# Nanobody design against a Bosea DUF6894 domain-containing protein

Target, the DUF6894 domain-containing protein from Bosea (possibly one domain of it): MPKYRFMTDDGDTLDLNPDWLDFPDDKAAIREAQRALADMARDSLPDGPHRVMRVVVEVVGGGVVYQASLEFNGEASSDMRAKANAGFAHGNGKLT

Starting nanobody, numbered sequentially rather than by an antibody scheme: EVQLVESGGGLVQAGGSLRLSCVASGINIEGHALAWYRQPPGNERDWVATIYKEELYYADSVKGRFTVSRDNAKNTLYLQMNSLEPEDTATYYCWDFQEMIWGQGTLVTVSS

Predicted starting complex, target first:
Amino acid sequence: MPKYRFMTDDGDTLDLNPDWLDFPDDKAAIREAQRALADMARDSLPDGPHRVMRVVVEVVGGGVVYQASLEFNGEASSDMRAKANAGFAHGNGKLT
Amino acid sequence: EVQLVESGGGLVQAGGSLRLSCVASGINIEGHALAWYRQPPGNERDWVATIYKEELYYADSVKGRFTVSRDNAKNTLYLQMNSLEPEDTATYYCWDFQEMIWGQGTLVTVSS
Repeated sequence: MPKYRFMTDDGDTLDLNPDWLDFPDDKAAIREAQRALADMARDSLPDGPHRVMRVVVEVVGGGVVYQASLEFNGEASSDMRAKANAGFAHGNGKLT
Repeated sequence: EVQLVESGGGLVQAGGSLRLSCVASGINIEGHALAWYRQPPGNERDWVATIYKEELYYADSVKGRFTVSRDNAKNTLYLQMNSLEPEDTATYYCWDFQEMIWGQGTLVTVSS
């Protein structure tokens, strides 16, 4: 079987040198990566207002065959009030 | 726009050394997981080395010969390649895990 590894970031901890695992093909490995992202979201949310979760699938001899991320953005009323009071000139990303 | 630009590739004789650079723009690489990959002619892109904070990881084929490092002040990733072999001939790419972006590649040719 081809060997795959799943490099992950759950928003807190990166796993950049995981063990290689056997999967029958890229499609099976990609489905597992997608399932892993969903599991990360379930386990990590709603812990905090912003979180990015990532997975990268690599195959022996083939490099990166798939990469994906989920980004969570949430605001409580106190955060929304603080952001409104900060006085940004424009929306996201346009600051001094 | 976020870009990674590799340089330092060239022709070198077996047993020689090269140092590759990957300069990032549009992002600050501090705190990022950065990697080198290589694509030998007619083959797929293979992982070479990864750096994240103090963590260094190497493919077995390059351990003891290659050293990955970075200079956060210069926003640059490096790959020092020593004791080069013809099998190291490839286009070398840098990659940023968090941004999920590749550089354009730099060609290294090792002649026997």

All structures and effects on binding came from computational prediction, and none was measured.

## Design 1: Y57K

The binder's Y57, in CDR2, lay against target N17 and was replaced by lysine. With the starting nanobody as the reference, Y57K lowered predicted affinity. The variant could not be placed reliably on the target. A flexible, charged chain may have been a poor stand-in for the ring's flat packing surface.

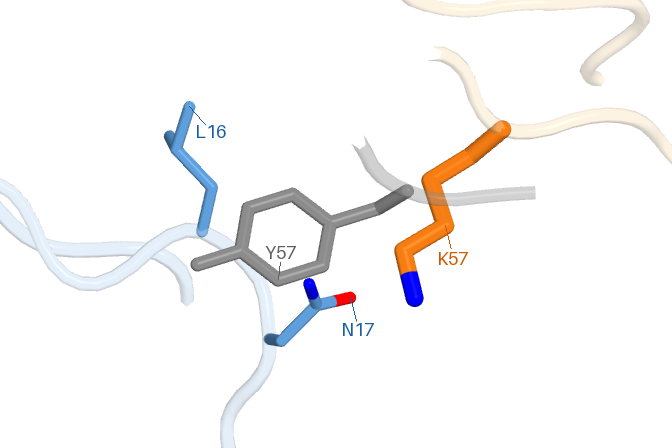
Y57K beside target L16 and N17, with the old side chain in gray, the new one in orange and target residues in blue. Each close-up shows one of several predicted models, with close polar atoms joined by dashes; only those that persist from model to model count as bonds in the text.

## Design 2: T50M

T50 in CDR2, which touched target L16, became methionine. This substitution within the binding region was predicted to disfavor binding. M50 only grazed target M7 and L14. The binder's A33 shifted from target L16 to L14, its Y52 lost L16 while its Y57 gained it, and its R45 lost a backbone hydrogen bond with target G63. The longer side chain probably nudged the binder out of register.

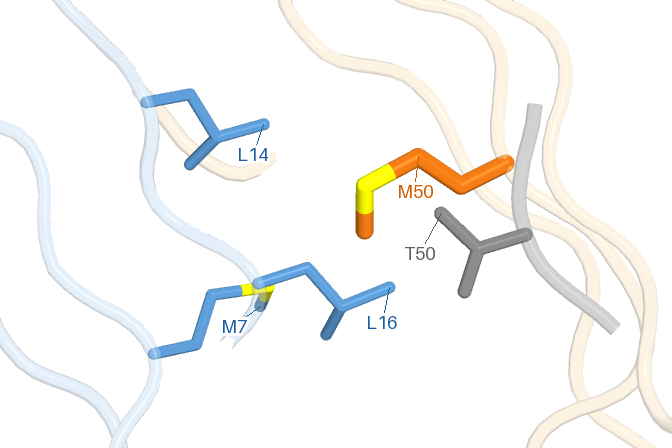
T50M with target M7, L14 and L16.

## Design 3: Y52A, Y57W and Q98H

In CDR2, Y52 had touched target L14 and L16, and Y57 target N17. In CDR3, Q98 had rested on target R54 and made a backbone hydrogen bond to it. When Y52A, Y57W and Q98H were introduced into the reference, modelled binding was weakened. No dependable complex emerged. Removing a ring from the leucines could have been costly, but the effects could not be separated.

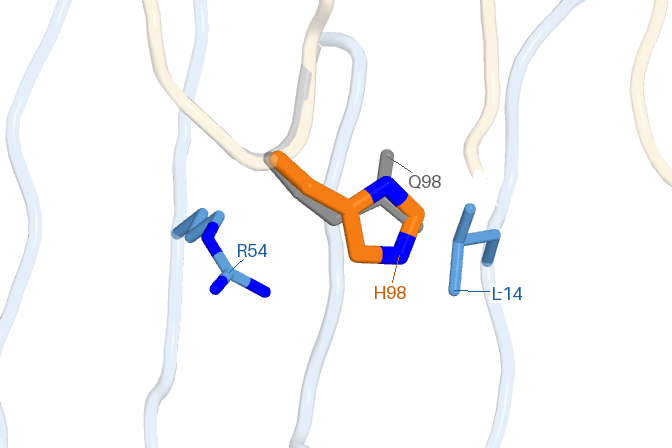
Q98H near target L14 and R54, with the variant laid onto the reference's pose.

## Design 4: L56K

L56 in CDR2, which had no lasting contact with the target, became lysine. L56K kept predicted affinity at about the baseline, and the reference stayed as it was. The lysine found no steady partner either, which probably explained why swapping a hydrophobic side chain for a charged one mattered so little.

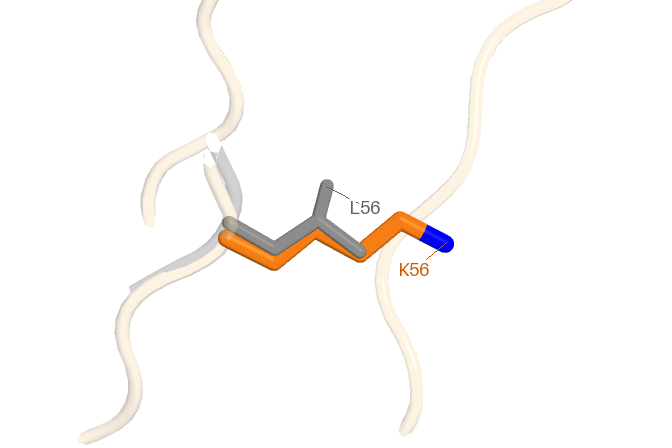
L56K, with no target residue close enough to be drawn.

## Design 5: Y57E, F97Y and M100I

The binder's Y57 had touched target N17. In CDR3, F97 had sat among target M7, T8, D9, L14, L16, R54 and V56, while M100 met target R54, Q67 and A68, with a backbone hydrogen bond to Q67. Together, Y57E, F97Y and M100I disfavored binding in the prediction. The binder's placement was uncertain, so contacts could not show which substitution was responsible.

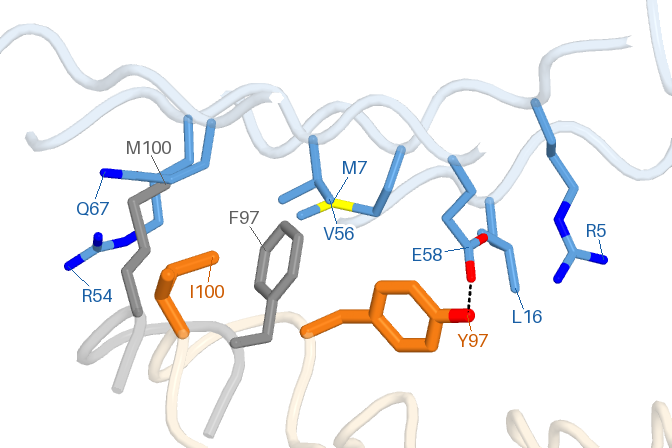
F97Y and M100I among target R5, M7, L16, R54, V56, E58 and Q67.

## Design 6: F97Y

F97Y alone added a hydroxyl to the CDR3 ring that lay among target M7, L16, V56 and their neighbors. When it was introduced into the reference, predicted binding improved, and this design became the new reference.

Y97 kept target M7, L16 and V56, gave up its other contacts, and both touched and hydrogen-bonded to target E58. The framework adjusted too: binder D46 gained a hydrogen bond to the backbone of target G61, and binder Y37 moved its packing from target E58 to G63. The hydroxyl's pairing with a carboxylate, or the accompanying shift, may have supplied the gain. The loss in design 5 therefore probably involved Y57E or M100I.

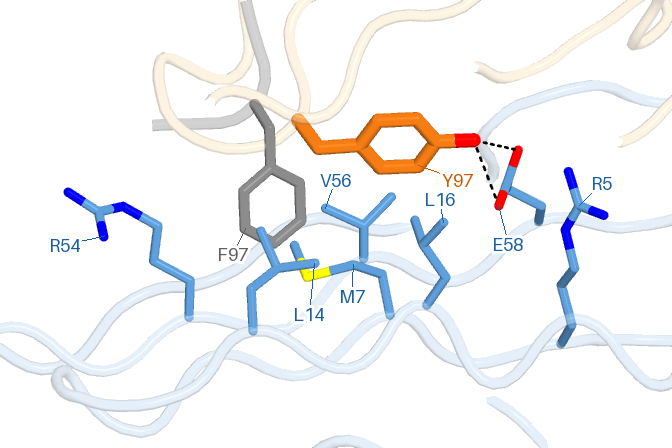
F97Y with target R5, M7, L14, L16, R54, V56 and E58.

## Design 7: M100F

In the new reference, M100 of CDR3 touched target V56 and Q67 and made a backbone hydrogen bond to Q67. Against that baseline, M100F raised predicted affinity and was carried forward.

F100 spread across target R54, V56, Q67, A68 and S69, although the hydrogen bond was not seen in this model. A broad, rigid ring probably covered these strands better than a thin, flexible methionine. Even polar residues such as arginine and glutamine offer stretches of carbon on which a ring can rest.

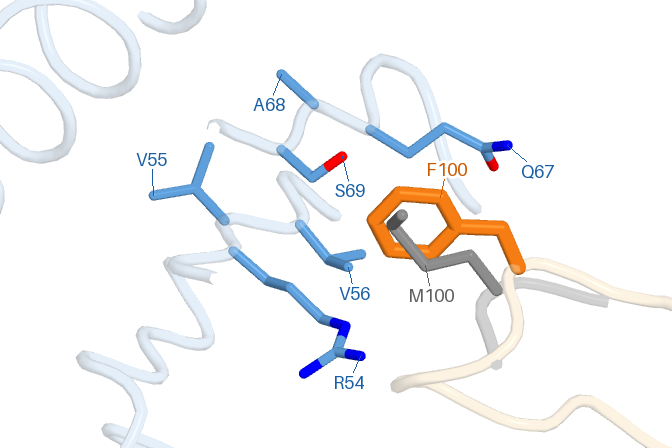
M100F against target R54, V55, V56, Q67, A68 and S69.

## Design 8: N28T, W95Y and Y97F

N28 in CDR1 had no steady target contact. In CDR3, W95 lay on target V56 and V64, and Y97 touched target M7, V56 and E58, hydrogen-bonding to E58. The combination of N28T, W95Y and Y97F was predicted to favor binding. It became the reference, with F100 retained.

T28 still had no steady partner. Y95 kept both valines and added a hydrogen bond to target Q67, while the restored F97 kept its packing but lost the bond to E58. Tyrosine at 95 was a plausible source of the gain, since it served both hydrophobic and polar neighbors, but no substitution was isolated.

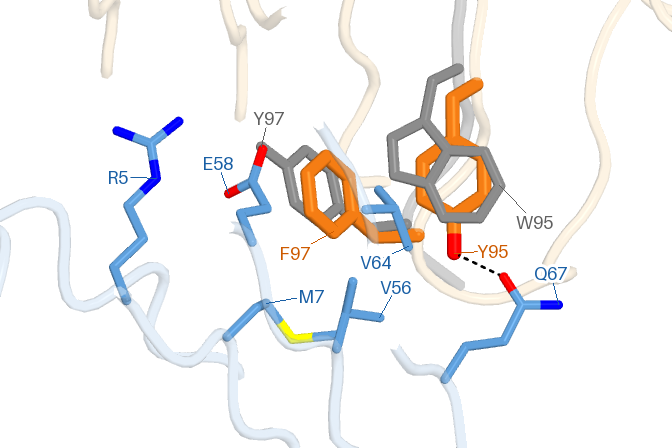
Y97F and W95Y with target R5, M7, V56, E58, V64 and Q67.

## Design 9: T50V, Y52H and Y57A

T50, Y52 and Y57 of CDR2 all touched target L16, with Y52 also reaching target L14 and Y57 target P18. When T50V, Y52H and Y57A entered the reference, computed binding was greatly weakened. No trustworthy arrangement was found. Shrinking both tyrosines may have stripped the cover from this hydrophobic target loop, though each substitution's share was unknown.

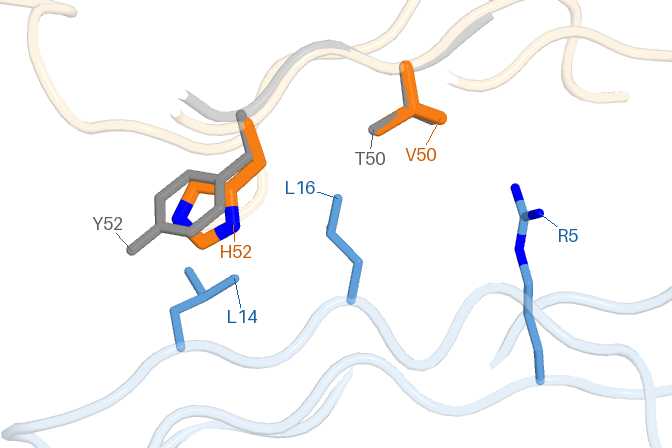
Y52H and T50V near target R5, L14 and L16, with the variant laid onto the reference's pose.

## Design 10: A33V, Y95W and F100M

A33 in CDR1 touched target L14. In CDR3, Y95 engaged target V56, V64 and Q67, and F100 covered the strands around target R54 and Q67. Relative to the reference, A33V, Y95W and F100M sharply lowered predicted affinity, leaving the binding geometry unresolved. Returning 95 and 100 to their starting residues probably surrendered useful contacts, and valine may have crowded L14.

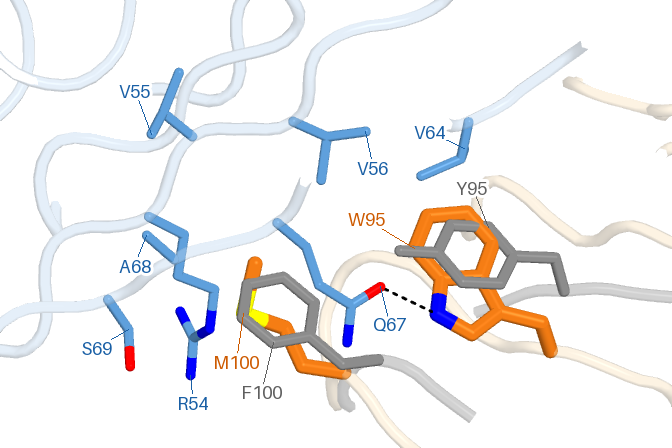
F100M and Y95W with target residues including R54, V56, V64 and Q67.

## Design 11: Q98E

Q98 in CDR3 lay against target L14 and R54, with a backbone hydrogen bond to R54. Glutamate at this position was predicted to disfavor binding strongly. A salt bridge to R54 might have seemed likely, but there was no reliable complex to show one or to explain the loss. Repulsion from nearby target D9, or the cost of burying a charge beside L14, may have contributed.

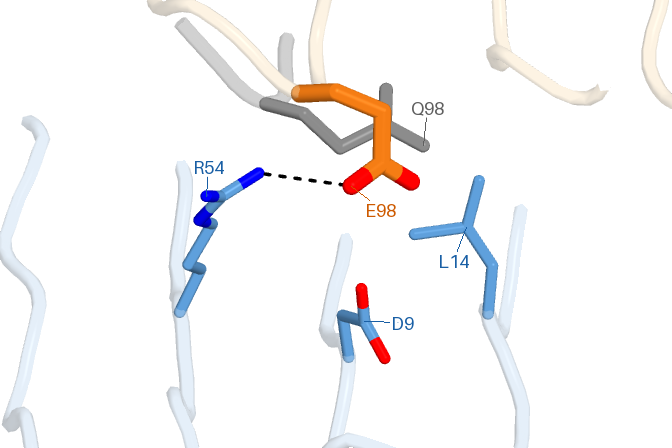
Q98E beside target D9, L14 and R54.

## Design 12: F100K

F100 in CDR3 covered target R54, V56, Q67, A68 and S69 and, in this reference, made a backbone hydrogen bond to Q67. When F100K was introduced, predicted binding became far weaker. The variant's position was uncertain. Lysine lacked the ring's flat face and would have brought a positive charge near target R54, and either could have hurt.

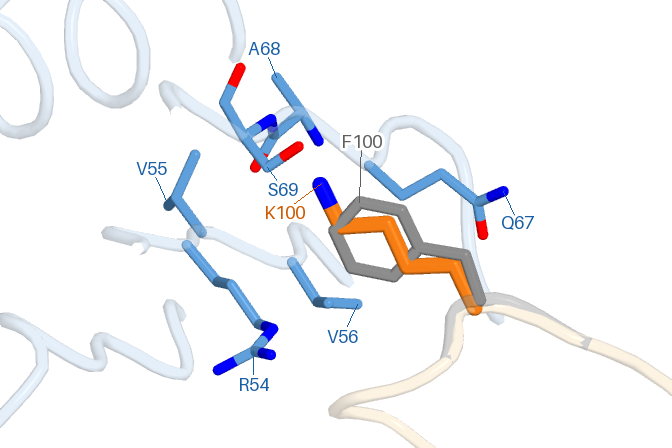
F100K near target R54 to V56 and Q67 to S69, with the variant laid onto the reference's pose.

## Design 13: K53G, L56K and Y95W

K53 and L56 in CDR2 had no stable target contacts, whereas Y95 in CDR3 touched target V56 and V64 and hydrogen-bonded to Q67. With the reference as the baseline, K53G, L56K and Y95W greatly lowered expected affinity. No clear binding mode emerged. L56K had been neutral earlier and Y95W also appeared in design 10, so suspicion fell on tryptophan, although glycine could have loosened CDR2.

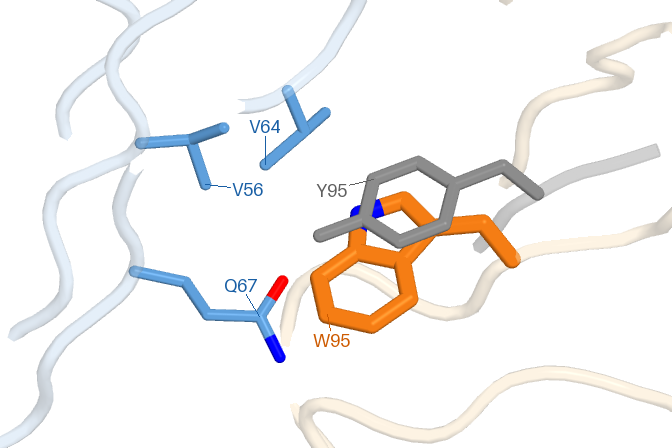
Y95W with target V56, V64 and Q67.

## Design 14: Y95K

Y95, the CDR3 ring lying on target V56 and V64 and bonded to Q67, became lysine. This substitution in the binding region strongly disfavored modelled binding, and new contacts could not be assigned. Lysine can donate hydrogen bonds, but it probably made a poor, charged cover for the valines.

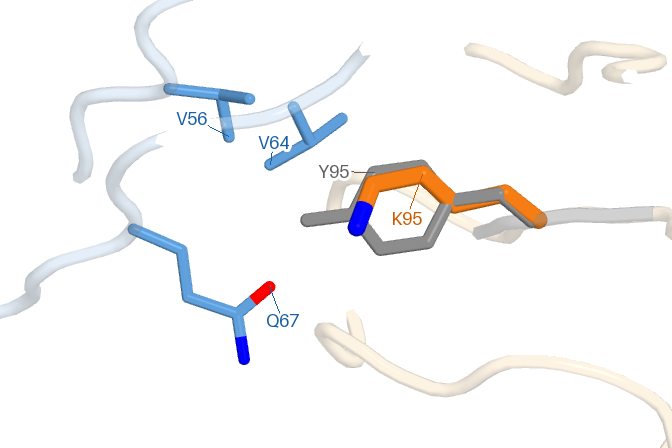
Y95K near target V56, V64 and Q67, with the variant laid onto the reference's pose.

## Design 15: F97W

F97 in CDR3 sat against target M7, V56 and E58. When F97W was introduced into the reference, predicted binding was greatly weakened. W97 kept M7 and V56 but lost E58, and the binder's F100 lost target S69. Since phenylalanine and tyrosine had both been accommodated here, the wider indole was probably too bulky and disturbed the neighboring packing.

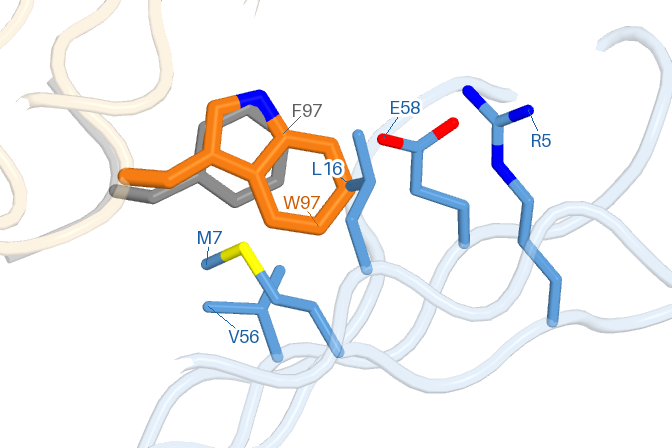
F97W among target R5, M7, L16, V56 and E58.

## Design 16: Y95S

Serine replaced Y95 of CDR3, keeping a hydroxyl but removing the ring that lay on target V56 and V64. Against the reference, Y95S steeply lowered computed affinity. The complex could not be modelled with confidence. Serine was probably too short to cover the valines or reach target Q67. Together with Y95K, this suggested that hydrogen-bonding ability alone was not enough.

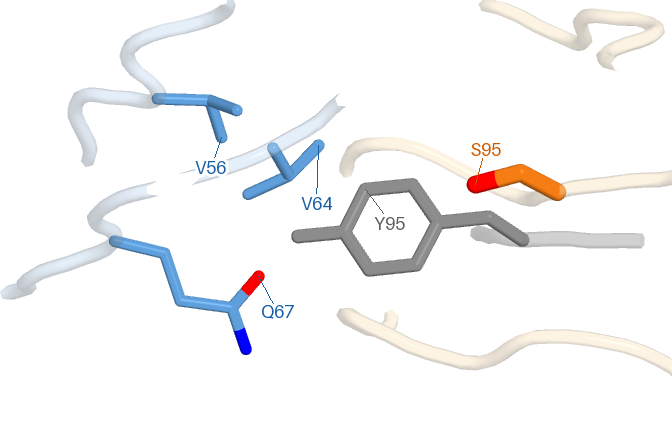
Y95S with target V56, V64 and Q67.

## Design 17: F100M

F100 of CDR3, spanning target R54, V56, Q67, A68 and S69, was returned to methionine. This substitution was predicted to disfavor binding, though less severely than lysine. M100 retained Q67, including the backbone hydrogen bond, and A68, but lost R54, V56 and S69. As in design 7, the ring's advantage seemed to lie in its wider coverage.

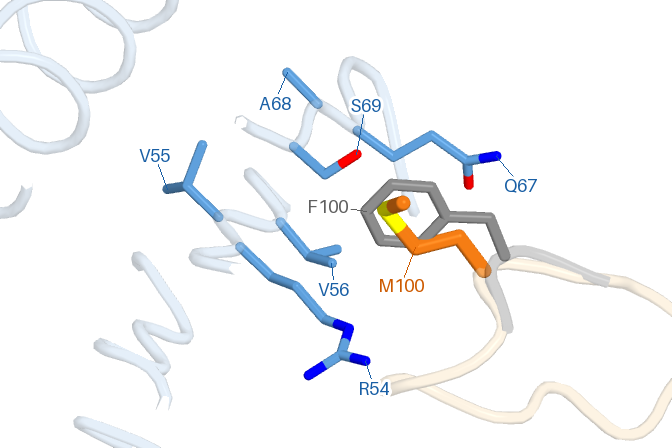
F100M against target R54, V55, V56, Q67, A68 and S69.

## Design 18: A33F

A33, the small CDR1 residue touching target L14, became phenylalanine. When A33F was introduced into the reference, modelled binding was much weaker. No convincing placement was obtained. Where a methyl group already reached the target, there was probably no room for a ring.

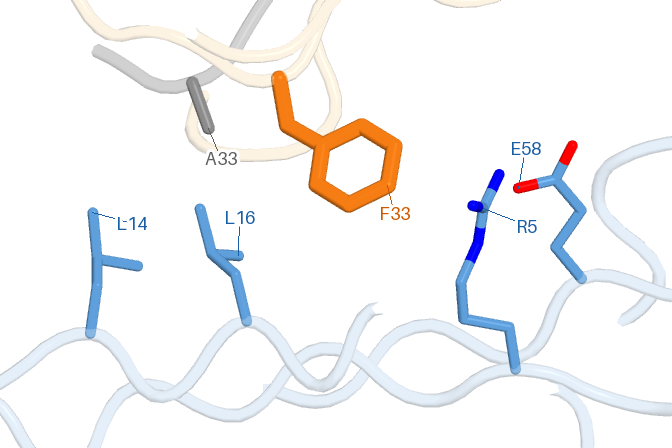
A33F with target R5, L14, L16 and E58.

## The best design and what this target wants

Design 8 was the best overall, with far better predicted binding than the start. Its net substitutions were N28T, W95Y and M100F.

Final sequence: EVQLVESGGGLVQAGGSLRLSCVASGITIEGHALAWYRQPPGNERDWVATIYKEELYYADSVKGRFTVSRDNAKNTLYLQMNSLEPEDTATYYCYDFQEFIWGQGTLVTVSS

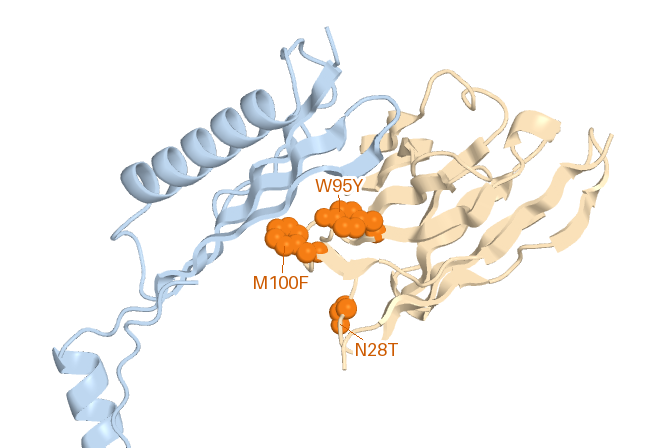
The whole final complex, with the target in pale blue, the binder in pale orange and side chains that differ from the start as orange spheres.

The predictions favored CDR3 aromatic rings gathered around target V56. At binder position 95 they favored tyrosine, which covered the target's valines and hydrogen-bonded to its Q67. At 100 they favored phenylalanine over methionine, and strongly over lysine. Position 97, facing target M7 and E58, took phenylalanine or tyrosine. Tyrosine was better in the starting background and was never tried alongside Y95.

Around this core, the best design kept neutral Q98 against target R54, and small A33 and T50 with aromatic Y52 and Y57 against the target loop bearing L14, L16 and P18. The framework's Y37, R45, D46 and W102 met the target between E58 and V64, and its W47 met target R5 and W20, but none of these positions was varied.

The predictions argued against extra bulk at binder positions 33, 50 and 97, lysine at 57, 95 or 100, serine at 95 and glutamate at 98. Tryptophan at 95 also looked unfavorable, though it was only compared alongside other substitutions.